# Design review: an antibody Fv against a Streptomyces LuxR-family protein

The target is a bacterial regulatory protein of the LuxR family, from Streptomyces.

Target sequence: MLRSSEEIKTAIVKLLSQGYDDKVVAKRLGISLRTFQPHLADIMRRIGARNRLHAGYLLRDLDISHEKAVEQQER

Starting Fv, numbered sequentially along each chain: VH: QVQLVQSGAELKKPGSSVKVSCKASGYTFKSYFINWVKQAPGQGLEWIGRILTGNGDTHYNQDFKDKATLTVDKSTNTAYMELSSLRSEDTAVYYCARGGLSPGLDWGQGTLVTVSS VL: DIQMTQSPSTLSASVGDRVTITCKASENIDNEVSWYQQKPGKAPKLLIYGASNLQTGVPSRFSGSGSGTDFTLTISSLQPDDFATYYCGQDYKLPFTFGQGTKVEVK

A model of the two together, with the target as the first chain:
């Protein structure tokens, strides 16, 4: 199955939230850094982040998926 | 199941203020924005702003930054919007909505605020 | 701010009709459009996100398409439950903005 842009963005946020560098995240996702960077820019624009530190602050707990919360109640 | 339950209708005089509540359940409250949306009678939707409930960070539509103040009480899973200096054009239904990247994943039932001289 | 222009404003249709609603953004927003349904006295309900992704629990007769500035919501065969007002909204950048709505009413 093709991985959607939304699925890639969700994976990026998850891995960055675990403290991995951009290059490591791109490698783990099987994408180039040049493919990674536009997705990250889109995330930062949509969450209203002014810089990477602010993005980290907003993304620490933010769930960007469209899945229903019933599937996430185990925490 | 996700629920957002808003406080009841308000009838206010011009110049007063109102605080609308939005109590959330059925999901991890701290992991999402709560967005606020205005719908004047017979009109469309206008985004007011949002608050990230986990840390209190806010974004406002410039048109509302001197009108609306967004807060959250994490101990009760409740978001609040206060509207100040009410005028007749503030008469509307106000919705809260859970959001991630998109603002309207789940919506409260709406709160009618009527401002009448 | 990004303006979302929706057409038509009102649409009269019968059960079984194919319904198409369009939304145009004032600048490129990639595919960051959501579609909402609202019935009188009720809150909006998310139907489509990311221009073409069907939200969980939404009937498959709803579909979305488009990218860049031009977007379409299609109802393949209108049902009685589908008479409502429909809004597009852009999720591309702050402030989020909505189209003015399309009322789909019984013919």
């Amino acid at each position: 199955m093709l991985r959607s842009s939304e699925e890639i963005k969700t994976a990026i946020v998850k891995l960055l939230s675990q403290g991995y560098d951009d290059k490591v995240v791109a490698k783990r996702l099987g994408i180039s850094l040049r493919t990674f960077q536009p997705h990250l820019a889109d995330i930062m624009r949509r969450i209203g982040a002014r810089n990477r530190l602010h993005a980290g602050y907003l993304l620490r707990d933010l769930d960007i998926s469209h899945e229903k919360a019933v599937e996430q109640q185990e925490r | 199941q996700v629920q957002l339950v808003q406080s009841g209708a308000e009838l206010k005089k011009p110049g007063s203020s109102v605080k609308v509540s939005c109590k959330a359940s059925g999901y991890t409250f701290k992991s999402y924005f709560i967005n606020w949306v205005k719908q004047a009678p017979g009109q469309g939707l206008e985004w007011i702003g949002r608050i990230l409930t986990g840390n209190g960070d806010t974004h406002y539509n410039q048109d509302f930054k001197d009108k609306a103040t967004l807060t959250v009480d994490k101990s009760t899973n409740t978001a609040y919007m206060e509207l100040s200096s009410l005028r007749s054009e503030d008469t509307a239904v106000y919705y809260c909505a859970r959001g991630g990247l998109s603002p309207g994943l789940d919506w409260g039932q709406g709160t009618l605020v009527t401002v009448s001289s | 701010d990004i303006q979302m222009t929706q057409s038509p404003s009102t649409l009269s249709a019968s059960v079984g009709d194919r319904v198409t609603i369009t939304c145009k953004a004032s600048e490129n927003i990639d595919n960051e459009v959501s579609w909402y349904q609202q019935k009188p006295g009720k809150a909006p309900k998310l139907l489509i996100y990311g221009a073409s992704n069907l939200q969980t629990g939404v009937p498959s007769r709803f579909s979305g398409s488009g990218s860049g500035t031009d977007f379409t919501l299609t109802i393949s065969s209108l049902q009685p439950d589908d008479f409502a007002t429909y809004y597009c909204g852009q999720d591309y950048k702050l402030p989020f903005t909505f189209g003015q709505g399309t009322k789909v009413e019984v013919k």

Every structure and binding outcome here is a prediction, with no affinity measurement behind it.

## 1. VH L105->D

The starting Fv is the first reference, and its VH L105, in CDR-H3, rests against target H66. With VH L105->D installed, the Fv is predicted to be an inferior binder, and the mutation is dropped. No reliable pose emerges. A short, charged side chain probably replaces leucine's packing surface poorly.

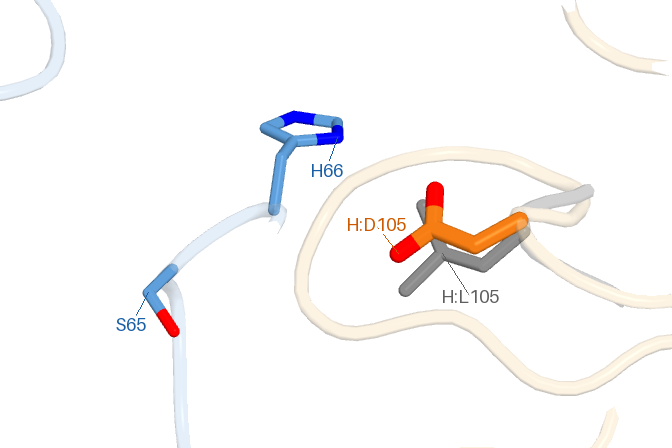
VH L105->D beside target S65 and H66, with the old side chain gray, the new one orange and target residues blue. Dashes in these pictures mark polar contacts in a single prediction; the text goes by what most predictions agree on, which may be fewer bonds.

## 2. VL E32->Y

VL E32, in CDR-L1, packs against target R46 and forms a salt bridge with it, but lies near the acidic target residues E6 and D42. Introduce VL E32->Y and what you get is a large improvement in predicted binding. This design becomes the reference.

The tyrosine still lies against target R46 and now hydrogen-bonds to target D42. Trading charge repulsion for a hydrogen bond apparently outweighs losing the salt bridge, along with VH R50's packing on target I47 and VH S102's contact with target H66.

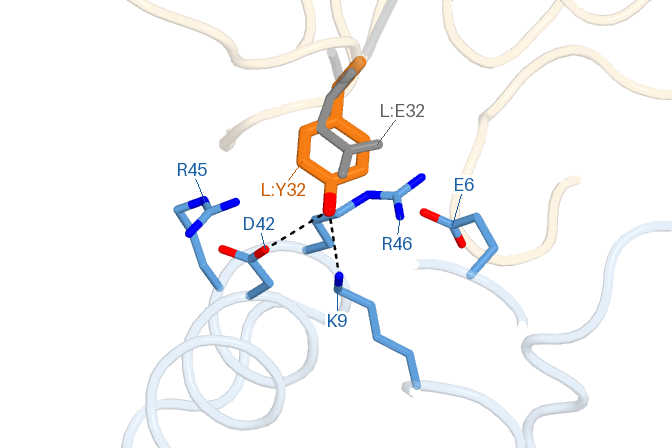
VL E32->Y with target E6, K9, D42, R45 and R46.

## 3. VH S31->D

VH S31, in CDR-H1, hydrogen-bonds to the backbone of target D61 and pairs backbone to backbone with target D63. As modelled, VH S31->D makes the Fv bind worse, so serine stays. The backbone pairing survives, but the bond to target D61 disappears, as does VH K30's salt bridge to that residue. An added carboxylate is probably unwelcome beside two target aspartates.

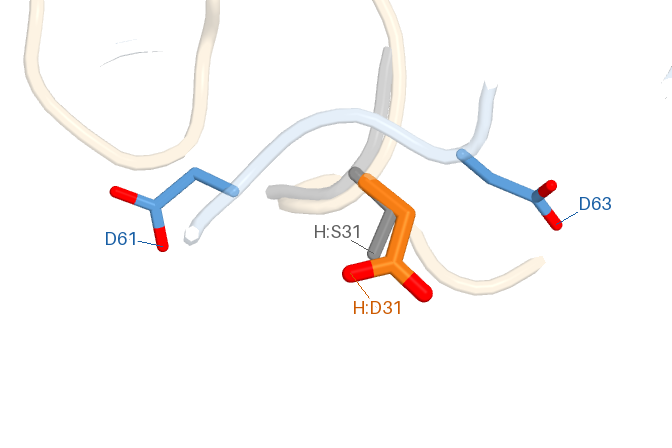
VH S31->D with target D61 and D63.

## 4. VL Y49->T

The framework residue VL Y49 leans on target H66. In the computations, VL Y49->T leaves binding about unchanged, and it is not kept. Threonine makes no lasting target contact, while VL Q55 gains a hydrogen bond to the backbone of target A69. Either the ring contributes little or the new bond compensates.

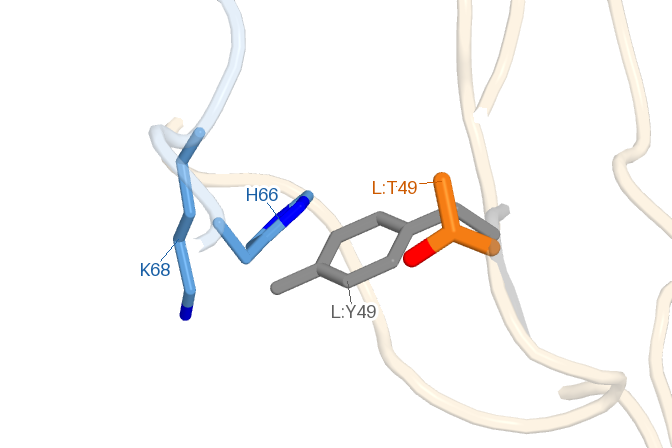
VL Y49->T with target H66 and K68.

## 5. VL L54->T

VL L54, in CDR-L2, has no consistent contact with the target. For VL L54->T, the model expects binding to hold, and the reference stands. Threonine does not engage the target either, which likely explains the indifference.

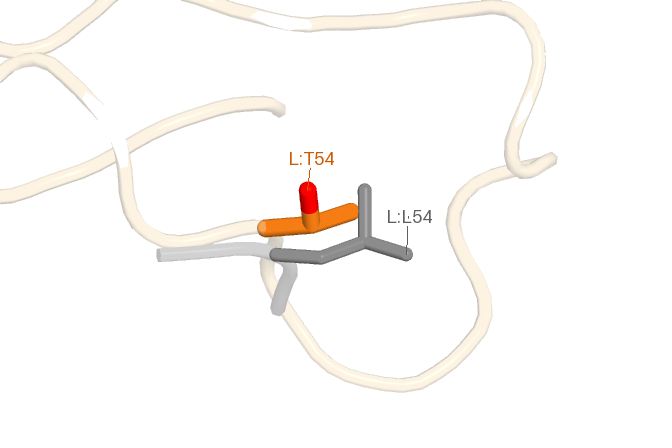
VL L54->T, with no target residue near enough to draw.

## 6. VH L101->F + VL D30->Y + VL Y32->D + VL Y92->F

VH L101 sits against target R46 and I64, and VL D30 lies near the like-charged target D42. VL Y32 engages target D42 and R46, while VL Y92 holds target R45 through packing and a backbone hydrogen bond. With these four mutations installed, the Fv is predicted to be a far inferior binder, and none is kept.

The complex cannot be placed with confidence. Returning an acid to VL 32 plausibly restores the repulsion, but the blame cannot be assigned to one mutation.

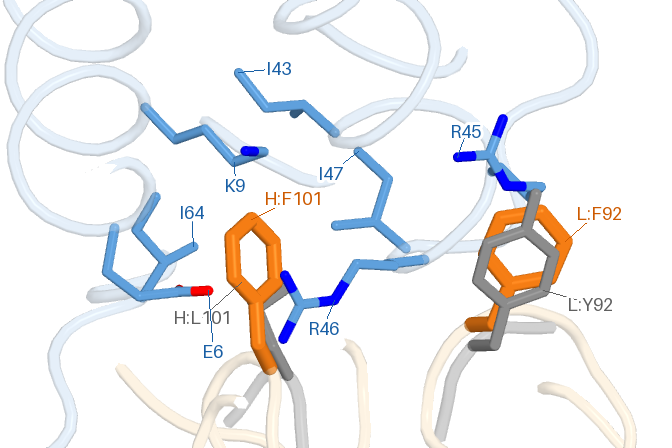
VH L101->F + VL Y92->F among target residues including R45, R46, I47 and I64.

## 7. VH Y32->D + VL Y32->R + VL Y49->L + VL Y92->F

Four tyrosines change: VH Y32 on target D63, VL Y32 on target D42 and R46, VL Y49 on target H66, and VL Y92 on target R45. Introduce the set and the result is a decline in predicted binding, so the reference stands.

The pose moves, bringing VH D32 to target H66 and VL L49 to target E67, while VL F92 preserves the tyrosine's contacts. VL R32 pairs with target E67 but sits close to the positive target R46. The salt bridges from VL D91 to target R46 and from VH K30 to target D61 both break. Disturbed charge pairing may explain the decline, though the mutations act together.

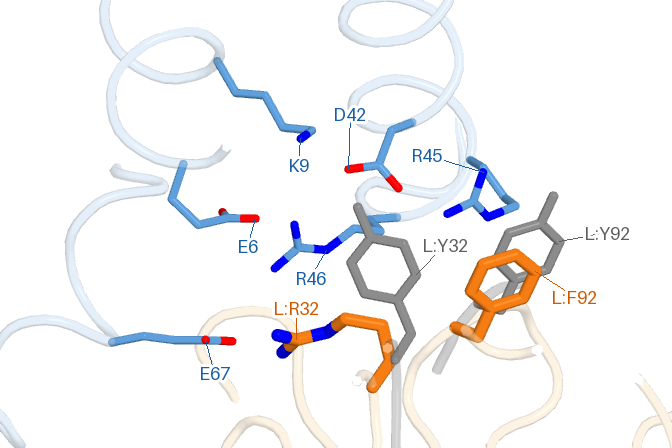
VL Y32->R + VL Y92->F among target residues including D42, R45, R46 and E67.

## 8. VL Y49->L

Here VL Y49, which contacts target H66, changes alone. With VL Y49->L, the Fv is expected to bind much as before, and tyrosine is retained. Leucine only grazes target E67, and in an altered pose VH L101 and VH S102 hydrogen-bond to that glutamate. As in design 4, the ring appears dispensable, so this mutation alone is unlikely to explain design 7.

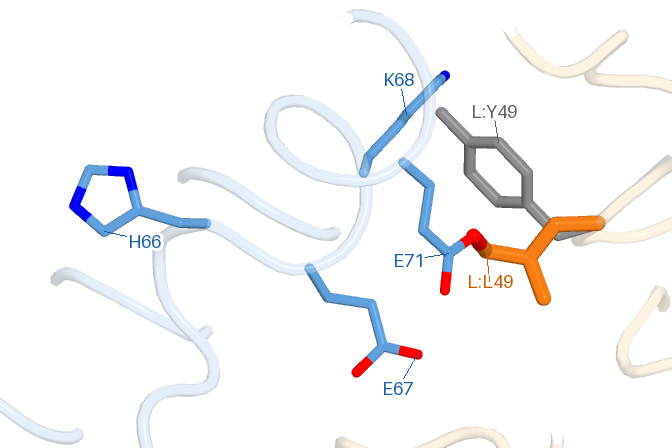
VL Y49->L with target H66, E67, K68 and E71.

## 9. VH G100->N

VH G100, in CDR-H3, only brushes target L62 and D63. In the computational screen, VH G100->N is predicted to weaken binding, and it is set aside. Asparagine packs against target L62 and bonds to the backbone of target D63, but VH Y32 loses its hold on that aspartate and VH K30 loses its salt bridge to target D61. The added side chain seems to displace more useful contacts than it supplies.

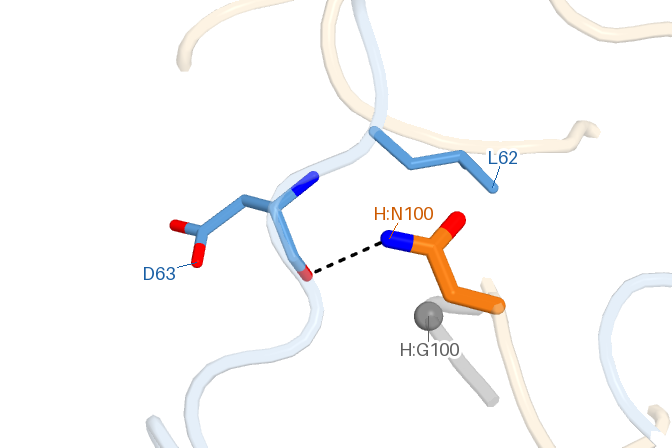
VH G100->N with target L62 and D63.

## 10. VH S31->D + VL Y32->Q + VL Y92->V + VL F96->G

VH S31 bonds to target D61 and D63. VL Y32 and VL Y92 together cover target D42, R45 and R46, and VL F96 just reaches target R46. For this combination, the model expects binding to fall sharply, and it is discarded.

No dependable pose is found. VH S31->D is already unfavorable alone, and stripping three aromatic rings from around the target arginines may add to the cost.

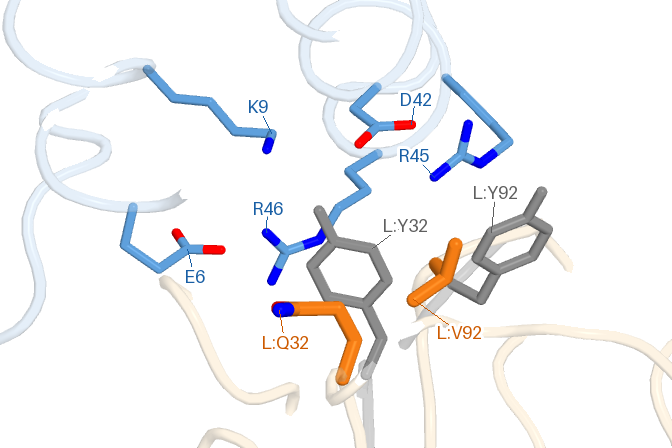
VL Y32->Q + VL Y92->V laid onto the reference pose, near target residues including D42, R45 and R46.

## 11. VL D91->G

VL D91, in CDR-L3, holds target R46 by a salt bridge and a backbone hydrogen bond. With VL D91->G installed, the Fv is predicted to be a roughly equivalent binder, and aspartate stays. Glycine scarcely reaches the arginine, but VL Y32 gains a hydrogen bond to it and VH L101 picks up target I47. These neighbors may make up the loss.

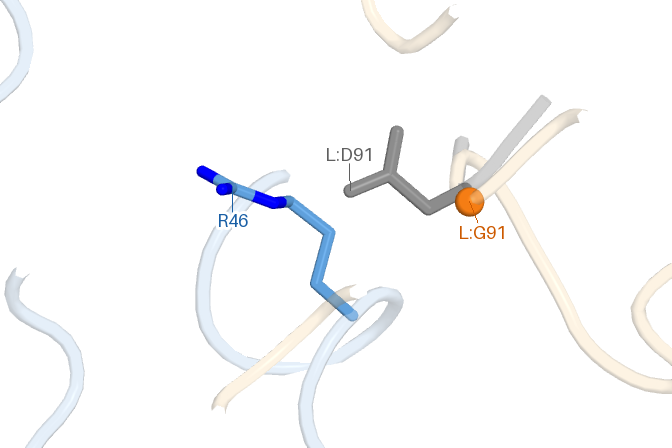
VL D91->G with target R46.

## 12. VH G100->P + VH L101->T + VL N53->R + VL Q55->V

VH G100 skims target L62 and D63, and VH L101 packs against target R46 and I64. VL N53 has no stable contact, and VL Q55 lightly touches target H66. Introduce all four mutations and what you get is a steep decline in predicted binding, so none goes forward.

The pose is too uncertain for contacts to explain this. Proline could distort CDR-H3 and threonine offers less nonpolar surface than leucine, but neither is tested alone.

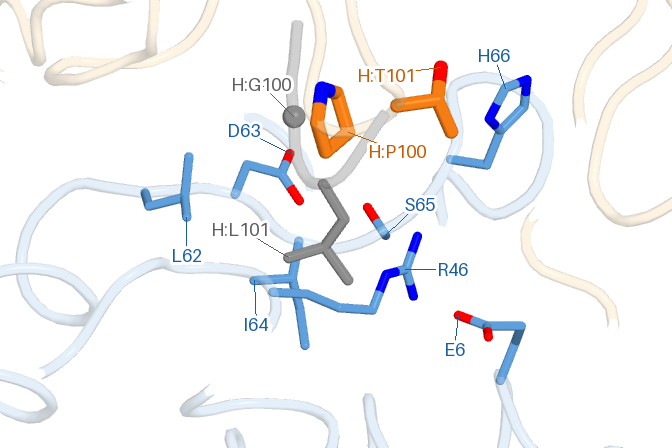
VH G100->P + VH L101->T laid onto the reference pose, near target residues including R46, L62, D63 and I64.

## 13. VH L101->M + VL Y32->F + VL T56->S + VL Y92->W

VH L101 and VL Y32 both lie against target R46, with the tyrosine also bonding to target D42. VL Y92 contacts target R45, and VL T56 has no regular partner. As modelled, these mutations make the Fv bind far worse, and the reference is unchanged.

Although each swap is chemically conservative, the set yields no trustworthy pose. Phenylalanine lacks the hydroxyl to bond with target D42, which is one possible cause alongside altered packing at VH 101 and VL 92.

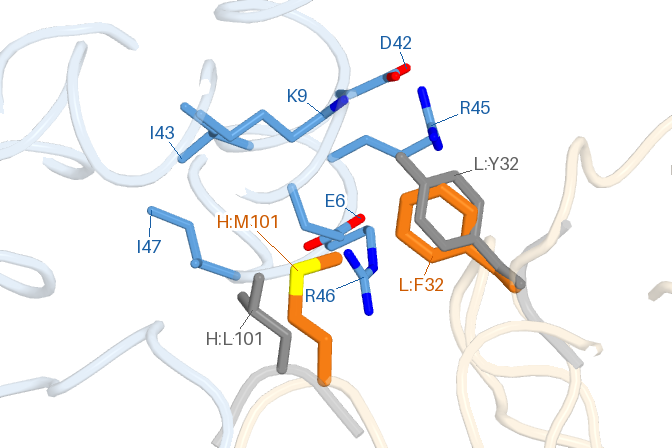
VL Y32->F + VH L101->M laid onto the reference pose, near target residues including D42, R45, R46 and I47.

## 14. VH L105->Y

VH L105 packs against target H66. In the computational screen, VH L105->Y is predicted to strengthen binding, and this design becomes the reference. Tyrosine has the same partner, so the contacts alone do not explain the gain. A broad ring may cover the histidine better, which would also fit aspartate's poor showing in design 1.

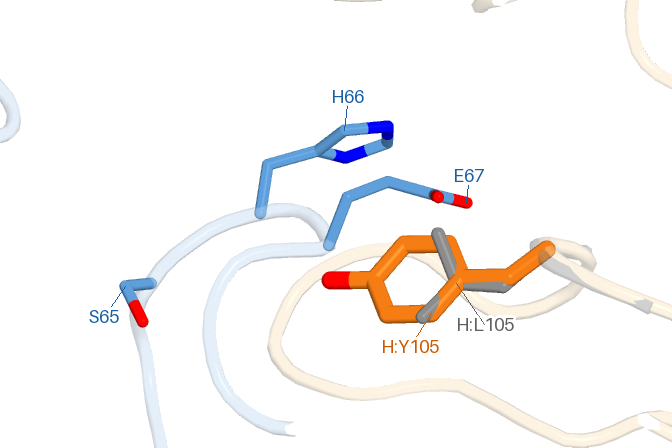
VH L105->Y with target S65, H66 and E67.

## 15. VH R98->T

VH R98, at the base of CDR-H3, makes only glancing contact with target E67. For VH R98->T, the model expects binding to fall a long way, so arginine stays.

Threonine finds no steady partner and the Fv repositions. VH S31 and VH L101 gain contacts, but packing is lost between VH Y32 and target D63, VH L52 and target L62, and VH D57 and target H54. The arginine may support the loop's shape or supply useful charge near an acidic stretch of the target.

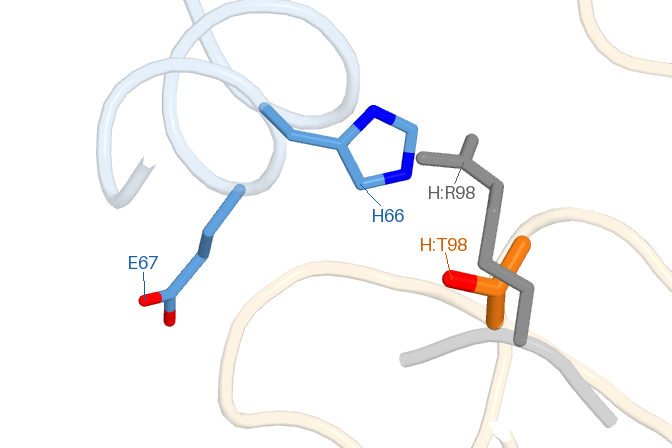
VH R98->T with target H66 and E67.

## 16. VH G54->S + VH N55->V + VH D57->E + VL Q55->R

In CDR-H2, VH G54 grazes target D61, and VH N55 packs against and hydrogen-bonds with target Y57. VH D57 bonds to target H54 and lies against target H54, Y57 and L58, while VL Q55 now bonds to target H66. With the four mutations installed, the Fv is predicted to be a superior binder, and it becomes the reference.

In a shifted pose, VH S54 meets target D61, VH V55 rests on target Y57, and VH E57 retains target H54 and L58. VL R55 lies along target V70 and Q73. VH S31 and VH S102 gain hydrogen bonds to target D61 and H66 respectively, while VH H59 loses its bonds to target I47 and G48. Added packing at both sites may be responsible, but the credit belongs to the set.

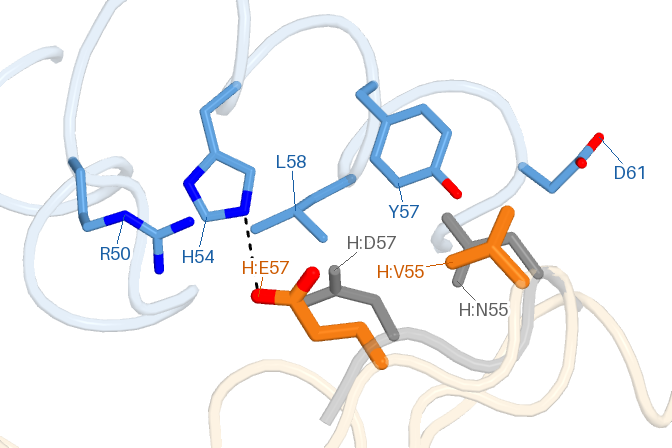
VH D57->E + VH N55->V with target R50, H54, Y57, L58 and D61.

## 17. VH V55->W + VH L101->R + VL R55->M + VL D91->E

VH V55 contacts target Y57, VH L101 target R46 and I64, and VL R55 target V70 and Q73. VL D91 forms a salt bridge with target R46. Introduce these mutations and the result is a large decline in predicted binding, so all are dropped.

No convincing pose is available to interpret. Arginine at VH 101 could repel target R46 and tryptophan could crowd target Y57, but their effects cannot be separated.

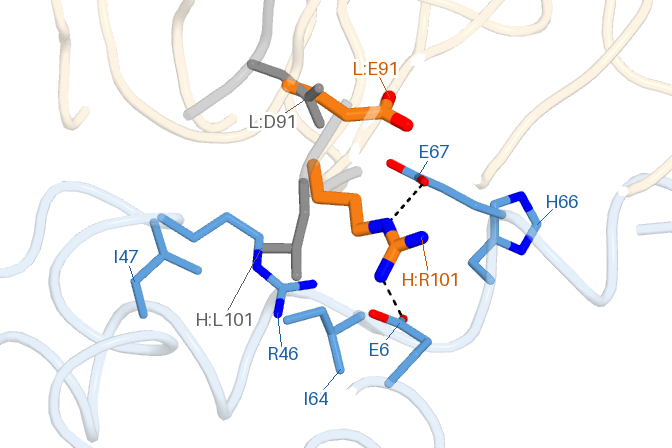
VH L101->R + VL D91->E among target residues including R46, I47 and I64.

## 18. VL K93->S

VL K93, in CDR-L3, lies against target R45. With VL K93->S, the Fv is expected to bind about the same, and lysine stays. Serine keeps the contact, suggesting that it needs neither lysine's length nor its charge.

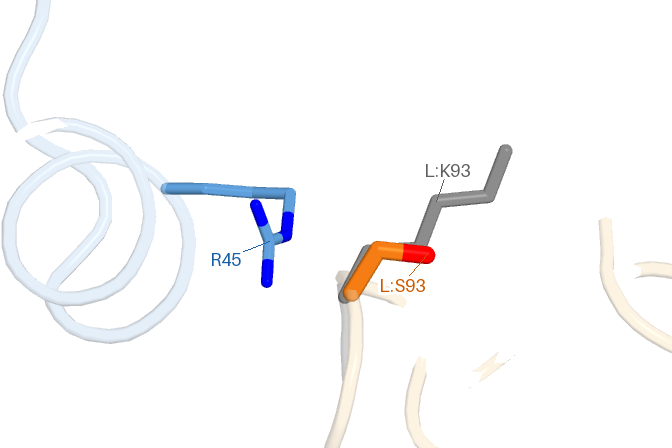
VL K93->S with target R45.

## The resulting Fv

Design 16 is the best overall and is predicted to bind far better than the start, with a confidently modelled interface. It carries VL E32->Y + VH L105->Y + VH G54->S + VH N55->V + VH D57->E + VL Q55->R.

Final sequence: VH: QVQLVQSGAELKKPGSSVKVSCKASGYTFKSYFINWVKQAPGQGLEWIGRILTSVGETHYNQDFKDKATLTVDKSTNTAYMELSSLRSEDTAVYYCARGGLSPGYDWGQGTLVTVSS VL: DIQMTQSPSTLSASVGDRVTITCKASENIDNYVSWYQQKPGKAPKLLIYGASNLRTGVPSRFSGSGSGTDFTLTISSLQPDDFATYYCGQDYKLPFTFGQGTKVEVK

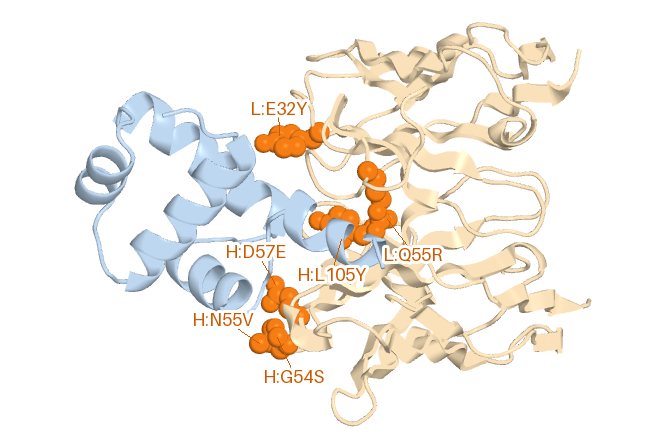
The whole final complex, with the target pale blue, the binder pale orange and side chains that differ from the start as orange spheres.

## What this target wants from a binder

Around target D42 and R46, the predictions favor a neutral aromatic that can donate a hydrogen bond: tyrosine at VL 32 gives the largest predicted gain. VH L101 and VL Y92 supply neighboring packing and are sensible to retain, though they change only within unfavorable combinations.

At target H66, A69 and V70, the predictions favor tyrosine at VH 105. Along target D61 to D63, they favor preserving the positive VH K30, the small polar VH S31, the aromatic VH Y32 and glycine at VH 100. VH R98 appears to matter more than its sparse contacts suggest. VH S54, V55 and E57, facing target H54 to D61, are favored as a group with VL R55. VL positions 49, 54, 91 and 93 tolerate the single mutations tried, without gain.

The predictions argue against acids at VH 31, VH 105 and VL 32, against shortening VH R98 to threonine, and against replacing several of the residues around target R45 and R46 at once.